A surface that mixes exposed hydrophobic side chains with charged ones poses a double problem: a binder must cover the greasy parts while finding partners for the polar groups it takes out of water. The site considered here, on cyclic pyranopterin monophosphate synthase from Geobacillus kaustophilus, spreads such chemistry over a helix, a strand and a loop.

Target sequence: MSSFTHFNEQGRAKMVDITHKEDTVRVAVAQTSVTVSREIYEKMTSNAIEKGDVLAVAQVAGVMAAKKTADLIPMCHPLMLKGVDIAFAWENDGEAHKLVITATVKTKGSTGVEMEALTAASVCALTVYDMCKALDKGMVIGPTYLVEKTGGKSGHYRRKTD

Starting 63-residue minibinder: MKEFSSVKELREEYGKDYDIKLLKINGEKFAVLRDKDGQYSKVPELEDVEIDDDDPITVYEPV

Nothing was measured in a laboratory: all structures were computed, and each effect was judged by how a prediction model rated the interface. Every round mutated the best design so far, called the parent.

## Round 1: Gln39Lys and Lys42Leu

Gln39Lys and Lys42Leu left the predicted stability of the complex about the same. The binder gained a charge in a loop and lost one on strand 3, but neither it nor the starting design could be placed reliably on the target. The starting design remained the parent.

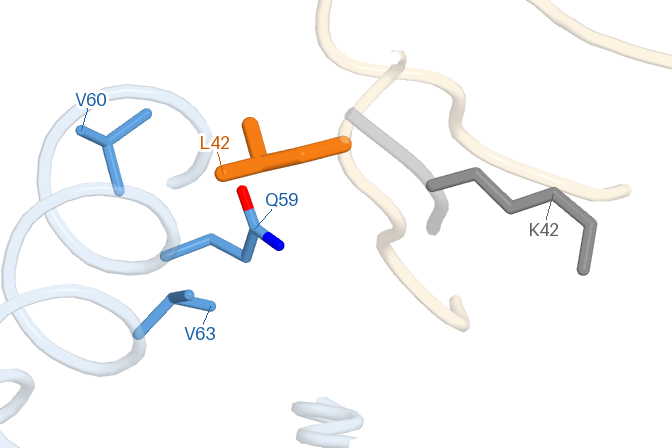
Lys42Leu near target Gln59, Val60 and Val63, with the old binder overlaid on the new pose, the old side chain gray, the new one orange and target residues blue. Only one of the repeated predictions is pictured each time, with dashes for its possible hydrogen bonds; the discussion ignores those that don't recur across predictions.

## Round 2: Gln39Lys, Glu47Asp and Thr58Glu

Gln39Lys, Glu47Asp and Thr58Glu gave a slight predicted gain and were carried forward. The binder now took a defined position, with Lys39 grazing target Ala87 and Glu58, on strand 4, grazing target Asp53. Loop residue Asp47 made no lasting contact. Such marginal contacts did not explain the gain.

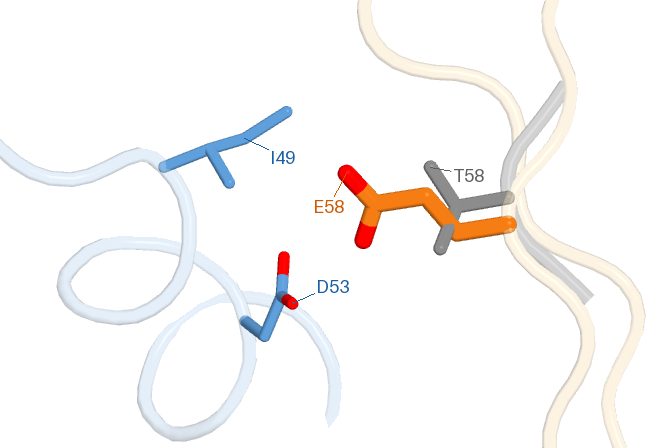
Thr58Glu with target Ile49 and Asp53.

## Round 3: Leu23Val and Tyr60Val

Leu23Val and Tyr60Val were predicted to destabilize the complex and were dropped. In the parent, Leu23 on strand 1 lay against target Ala56 and Val57, and Tyr60 on strand 4 also covered Val57. The mutant had no reliable placement. Valine is shorter than either residue, so one or both replacements probably fell short of this hydrophobic patch.

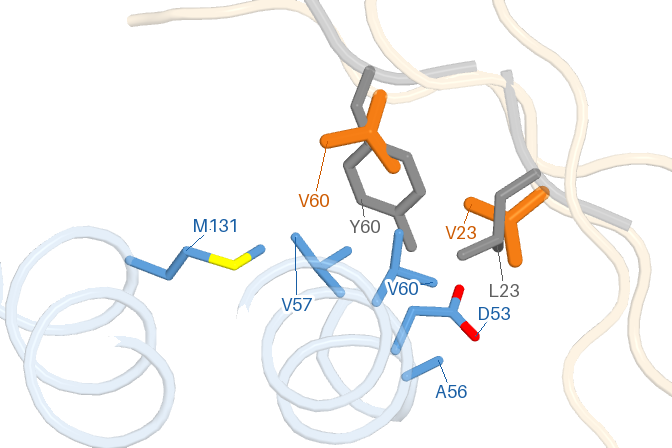
Tyr60Val and Leu23Val with target Asp53, Ala56, Val57 and Val60.

## Round 4: Asp19Asn and Val63Arg

Asp19Asn and Val63Arg were predicted to stabilize the complex slightly, and both entered the parent. Binder position 19, on strand 1, stayed out of the interface. At the binder's C-terminus, where valine had found no partner, Arg63 formed a salt bridge with target Asp130. That pairing may have helped, tempered by the like charges of nearby target Lys51 and Lys133.

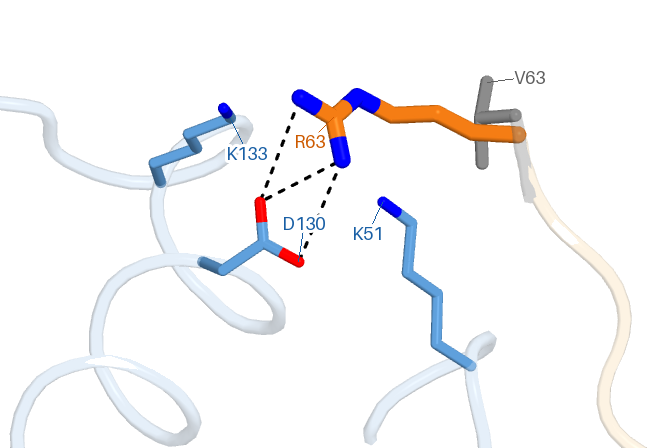
Val63Arg with target Lys51, Asp130 and Lys133.

## Round 5: Glu45Trp and Tyr60Asn

Glu45Trp and Tyr60Asn produced a large predicted loss and were discarded. The parent's Glu45, on strand 3, had paired with target Lys67, while its Tyr60 rested on target Gly52 and Val57 and hydrogen-bonded to the Asp53 backbone. Tryptophan lacks the charge and asparagine the broad ring, and either deficit could explain why the binder's position became uncertain.

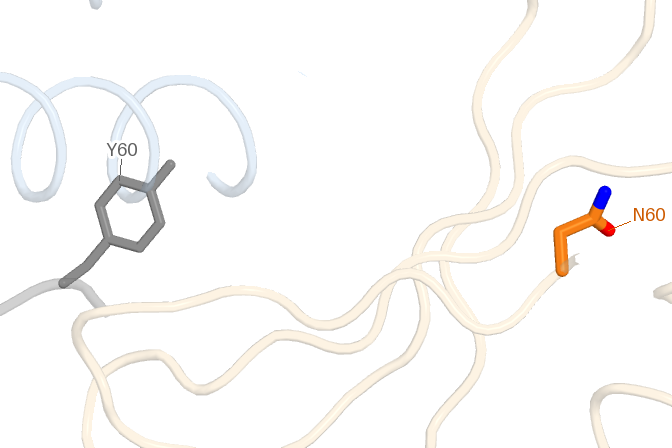
Tyr60Asn, with the old binder overlaid on the new pose and no target residue near enough to draw.

## Round 6: Lys42Glu and Glu45Pro

Lys42Glu and Glu45Pro made no appreciable predicted difference, so the parent stood. Binder Lys42 had brushed target Gln59 and Asp85, whereas glutamate pressed against the like-charged Asp85. Proline gave up the salt bridge to target Lys67, and binder Val43 left target Val63. New contacts may have compensated: binder Arg34, Tyr40 and Leu46 met target Ala56, Gln59 and Val63, respectively.

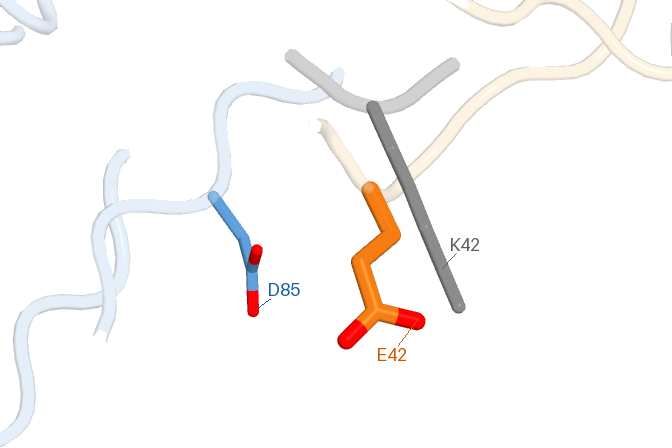
Lys42Glu beside target Asp85, with the old binder overlaid on the new pose.

## Round 7: Asp35Ser, Lys42Leu and Asp52Ser

Asp35Ser, Lys42Leu and Asp52Ser were predicted to be roughly neutral and were not kept. Binder positions 35, on strand 2, and 52, in a loop, had no steady partner before or after, and Leu42 only skimmed target Gln59. A backbone hydrogen bond appeared between binder Ser41 and target Asp85, without evident net benefit.

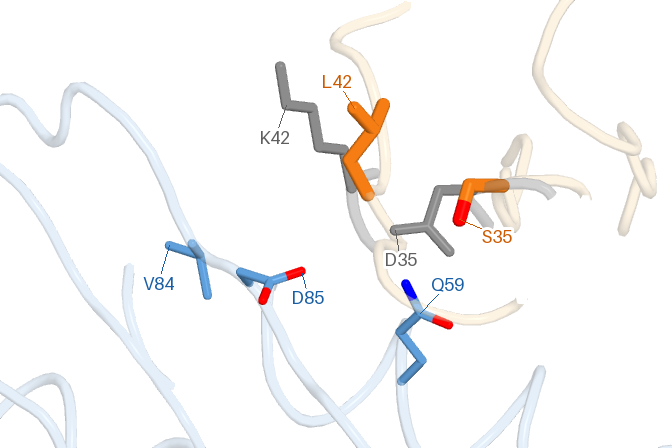
Lys42Leu and Asp35Ser with target Gln59, Val84 and Asp85.

## Round 8: Val32Leu and Arg63Val

Val32Leu and Arg63Val brought a predicted loss, leaving the parent unchanged. Binder Val32, on strand 2, had fitted against target Ala56 and Gln59, and Arg63 had paired with target Asp130. The mutant could not be positioned with confidence. Leucine may have crowded the helix, but its effect could not be separated from the removal of arginine.

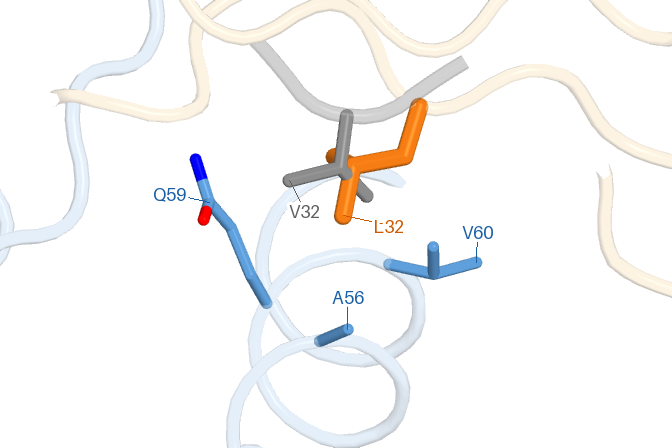
Val32Leu with target Ala56, Gln59 and Val60.

## Round 9: Val32Trp, Lys39Phe and Lys42Tyr

Together, Val32Trp, Lys39Phe and Lys42Tyr were predicted to destabilize the complex and were rejected. The binder's lysines had made only glancing contacts, whereas Val32 sat directly against the target helix. Excess bulk at position 32 was therefore a plausible cause, although the mutant yielded no dependable arrangement to inspect.

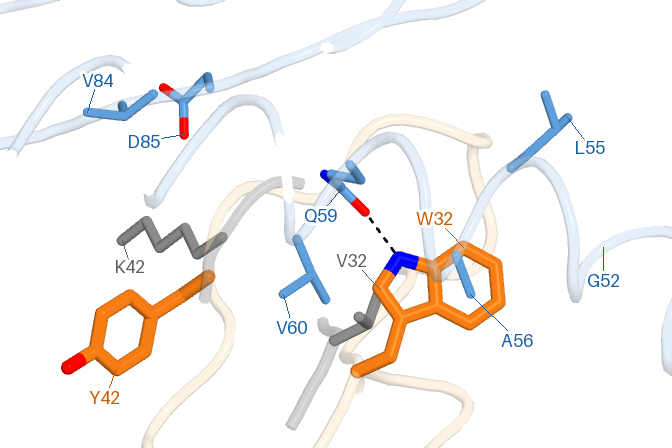
Val32Trp and Lys42Tyr with target Leu55, Ala56, Gln59 and Asp85.

## Round 10: Asp35Ser, Tyr40Lys and Pro44Ile

Asp35Ser, Tyr40Lys and Pro44Ile gave a large predicted gain, and this design became the parent. None of the old residues had engaged the target, and of the new ones only Lys40 reached it, lightly, at Asp85. The main changes lay next door: binder Arg34 hydrogen-bonded to the backbone of target Ile86, and binder Ser41 bonded to target Asp85 through both backbone and side chain.

Proline lacks an amide hydrogen and restricts the backbone, so its removal may have let strand 3 settle against the target strand. A less negative binder may also have suited target Asp85. No mutation could be credited alone.

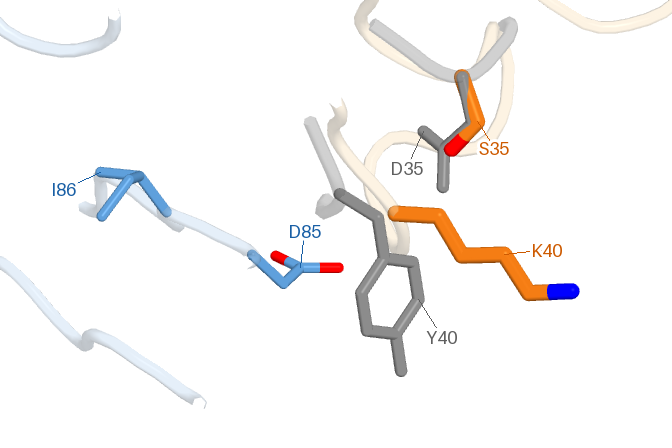
Tyr40Lys and Asp35Ser with target Asp85 and Ile86.

## Round 11: Val32Gln, Leu33His and Glu45Phe

Val32Gln, Leu33His and Glu45Phe were predicted to destabilize the complex greatly and were set aside. In the parent, Val32 contacted target Ala56 and Gln59, Leu33 made a backbone hydrogen bond to that glutamine, and Glu45 lay along target Met64 while pairing with Lys67. The mutant lost its defined placement, perhaps because polar side chains disturbed strand 2 while phenylalanine removed the charge pair.

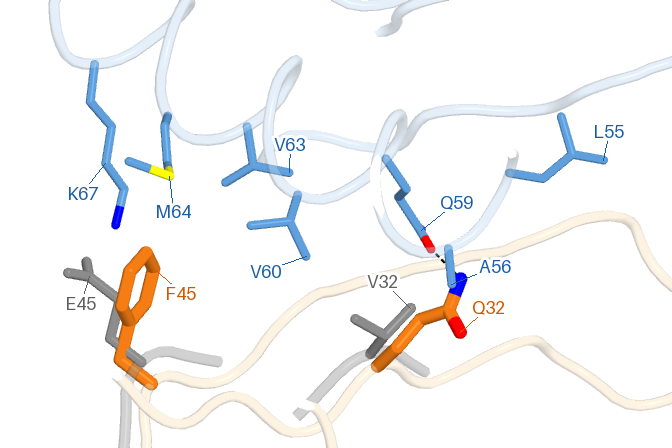
Val32Gln and Glu45Phe with target Ala56, Gln59, Met64 and Lys67.

## Round 12: Gly15Ser and Lys42Leu

With Gly15Ser and Lys42Leu came a slight predicted gain, and both were retained. Binder position 15, in a loop, had no steady contact either way, and position 42 kept its backbone hydrogen bond to target Gln59. The contacts offered no explanation, and Lys42Leu had earlier appeared in neutral combinations.

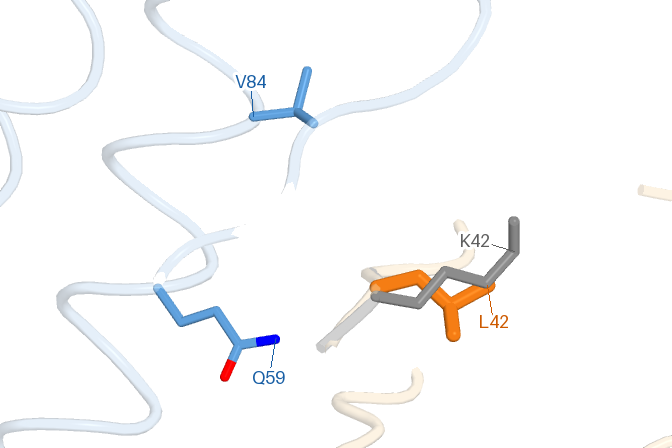
Lys42Leu with target Gln59 and Val84.

## Round 13: Glu45Pro and Arg63Val

Glu45Pro and Arg63Val led to a large predicted loss and were not adopted. Proline gave up the contact with target Met64 and the salt bridge to Lys67, which it merely grazed, and binder Leu42 lost its backbone bond to target Gln59. The parent's Arg63 by now sat near target Lys51 without a salt bridge, and valine there engaged nothing. Distortion of strand 3 by proline seemed the likelier cause, though round 6 showed that a different background could tolerate it.

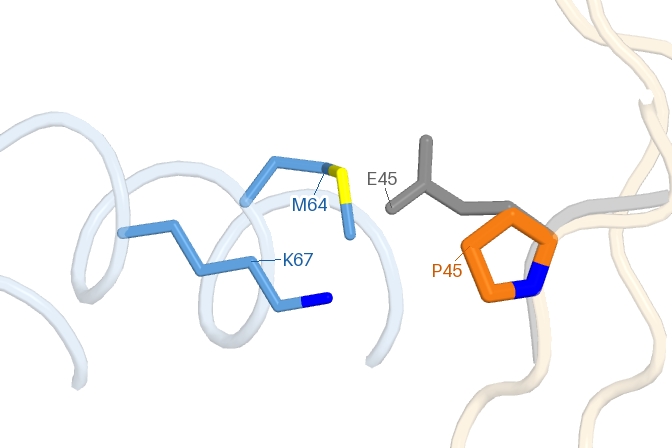
Glu45Pro with target Met64 and Lys67.

## Round 14: Lys40His and Ser41Trp

Lys40His and Ser41Trp were predicted to destabilize the complex severely, so the parent was kept. His40 lost the light touch on target Asp85. Trp41 traded serine's hydrogen bonds to target Asp85 and Ile86 for packing against Leu55, Gln59 and Phe88. Binder Leu33 and Arg34 both lost their bonds to target Gln59, suggesting that the bulky ring disrupted the polar network. New salt bridges, from binder Arg34 to target Asp53 and binder Arg63 to target Asp130, did not make up the difference.

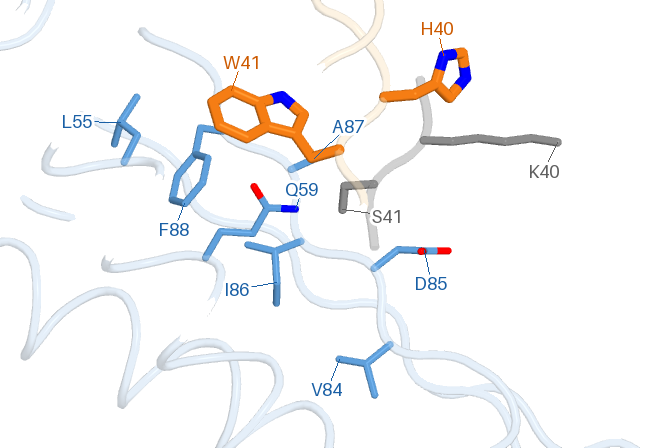
Ser41Trp and Lys40His with target Leu55, Gln59, Asp85, Ile86 and Phe88.

## Round 15: Leu42Asp and Glu45Pro

For Leu42Asp with Glu45Pro the result was a predicted loss, and neither was kept. Binder Asp42 preserved the backbone bond to target Gln59, but Pro45 no longer engaged target Met64 or Lys67. That deficit may have outweighed new contacts from binder Lys21 to target Asp53 and from binder Arg63 to target Lys51 and Asp130, although the aspartate could also have contributed.

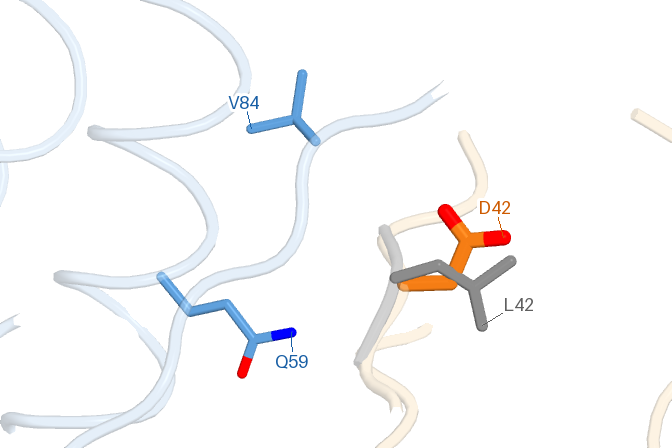
Leu42Asp with target Gln59 and Val84.

## Round 16: Arg34His and Ser41Lys

Arg34His and Ser41Lys caused a large predicted loss and were discarded. His34 still bonded to target Gln59 but not to the Ile86 backbone. Lys41 replaced serine's hydrogen bonds with a salt bridge to target Asp85 and contact with Ala87. Binder Leu33 and Leu42 lost their backbone bonds to target Gln59, and binder Tyr60 left target Gly52. New contacts by binder Lys21, Ile25 and Tyr60 suggested a shifted fit, perhaps forced by the longer residue at position 41.

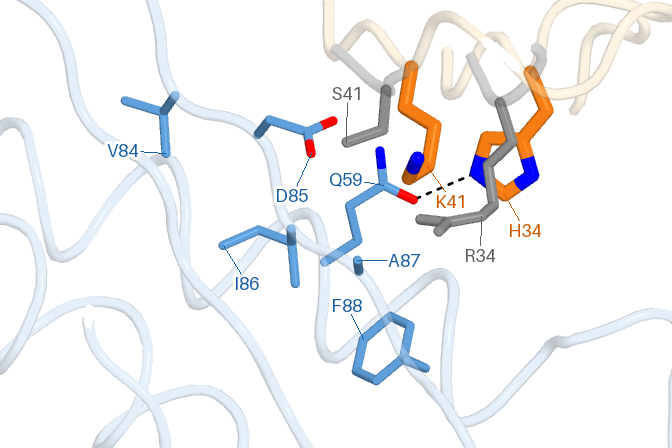
Ser41Lys and Arg34His with target Gln59, Asp85, Ile86 and Ala87.

## The final design and what the target favored

The best design was the parent established in round 12. It carried Gly15Ser, Asp19Asn, Asp35Ser, Gln39Lys, Tyr40Lys, Lys42Leu, Pro44Ile, Glu47Asp, Thr58Glu and Val63Arg, and showed a confidently modelled interface and a large predicted gain over the start.

Final sequence: MKEFSSVKELREEYSKDYNIKLLKINGEKFAVLRSKDGKKSLVIELDDVEIDDDDPIEVYEPR

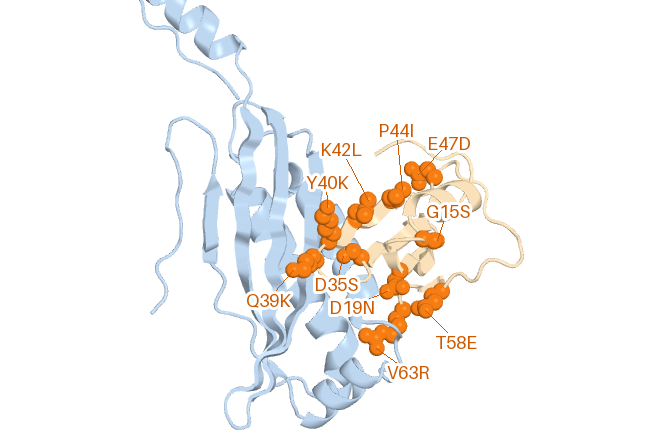
The final complex, with the target pale blue, the binder pale orange and side chains that differ from the start as orange spheres.

The predictions favored a hydrophobic sheet face, made of binder Leu23, Ile25, Phe30, Val32, Val43 and Tyr60, over the target helix from Ala56 to Met64. Beside it they favored a hydrogen-bond network, in which a small polar Ser41, a long Arg34 and the backbone at binder positions 33 and 42 engaged target Gln59, Asp85 and Ile86. Complementary charges flanked the patch, binder Glu45 meeting target Lys67 and binder Lys21 meeting target Asp53. Arginine was also preferred at binder position 63, although its salt bridge did not persist.

The predictions disfavored designs with larger residues at binder positions 32 or 41, smaller ones at 23 or 60 and, in most settings, no glutamate at 45. Because the mutations came in groups, these preferences remained inferences. Extra packing or salt bridges were a poor predicted trade whenever they cost the hydrogen bonds around target Gln59.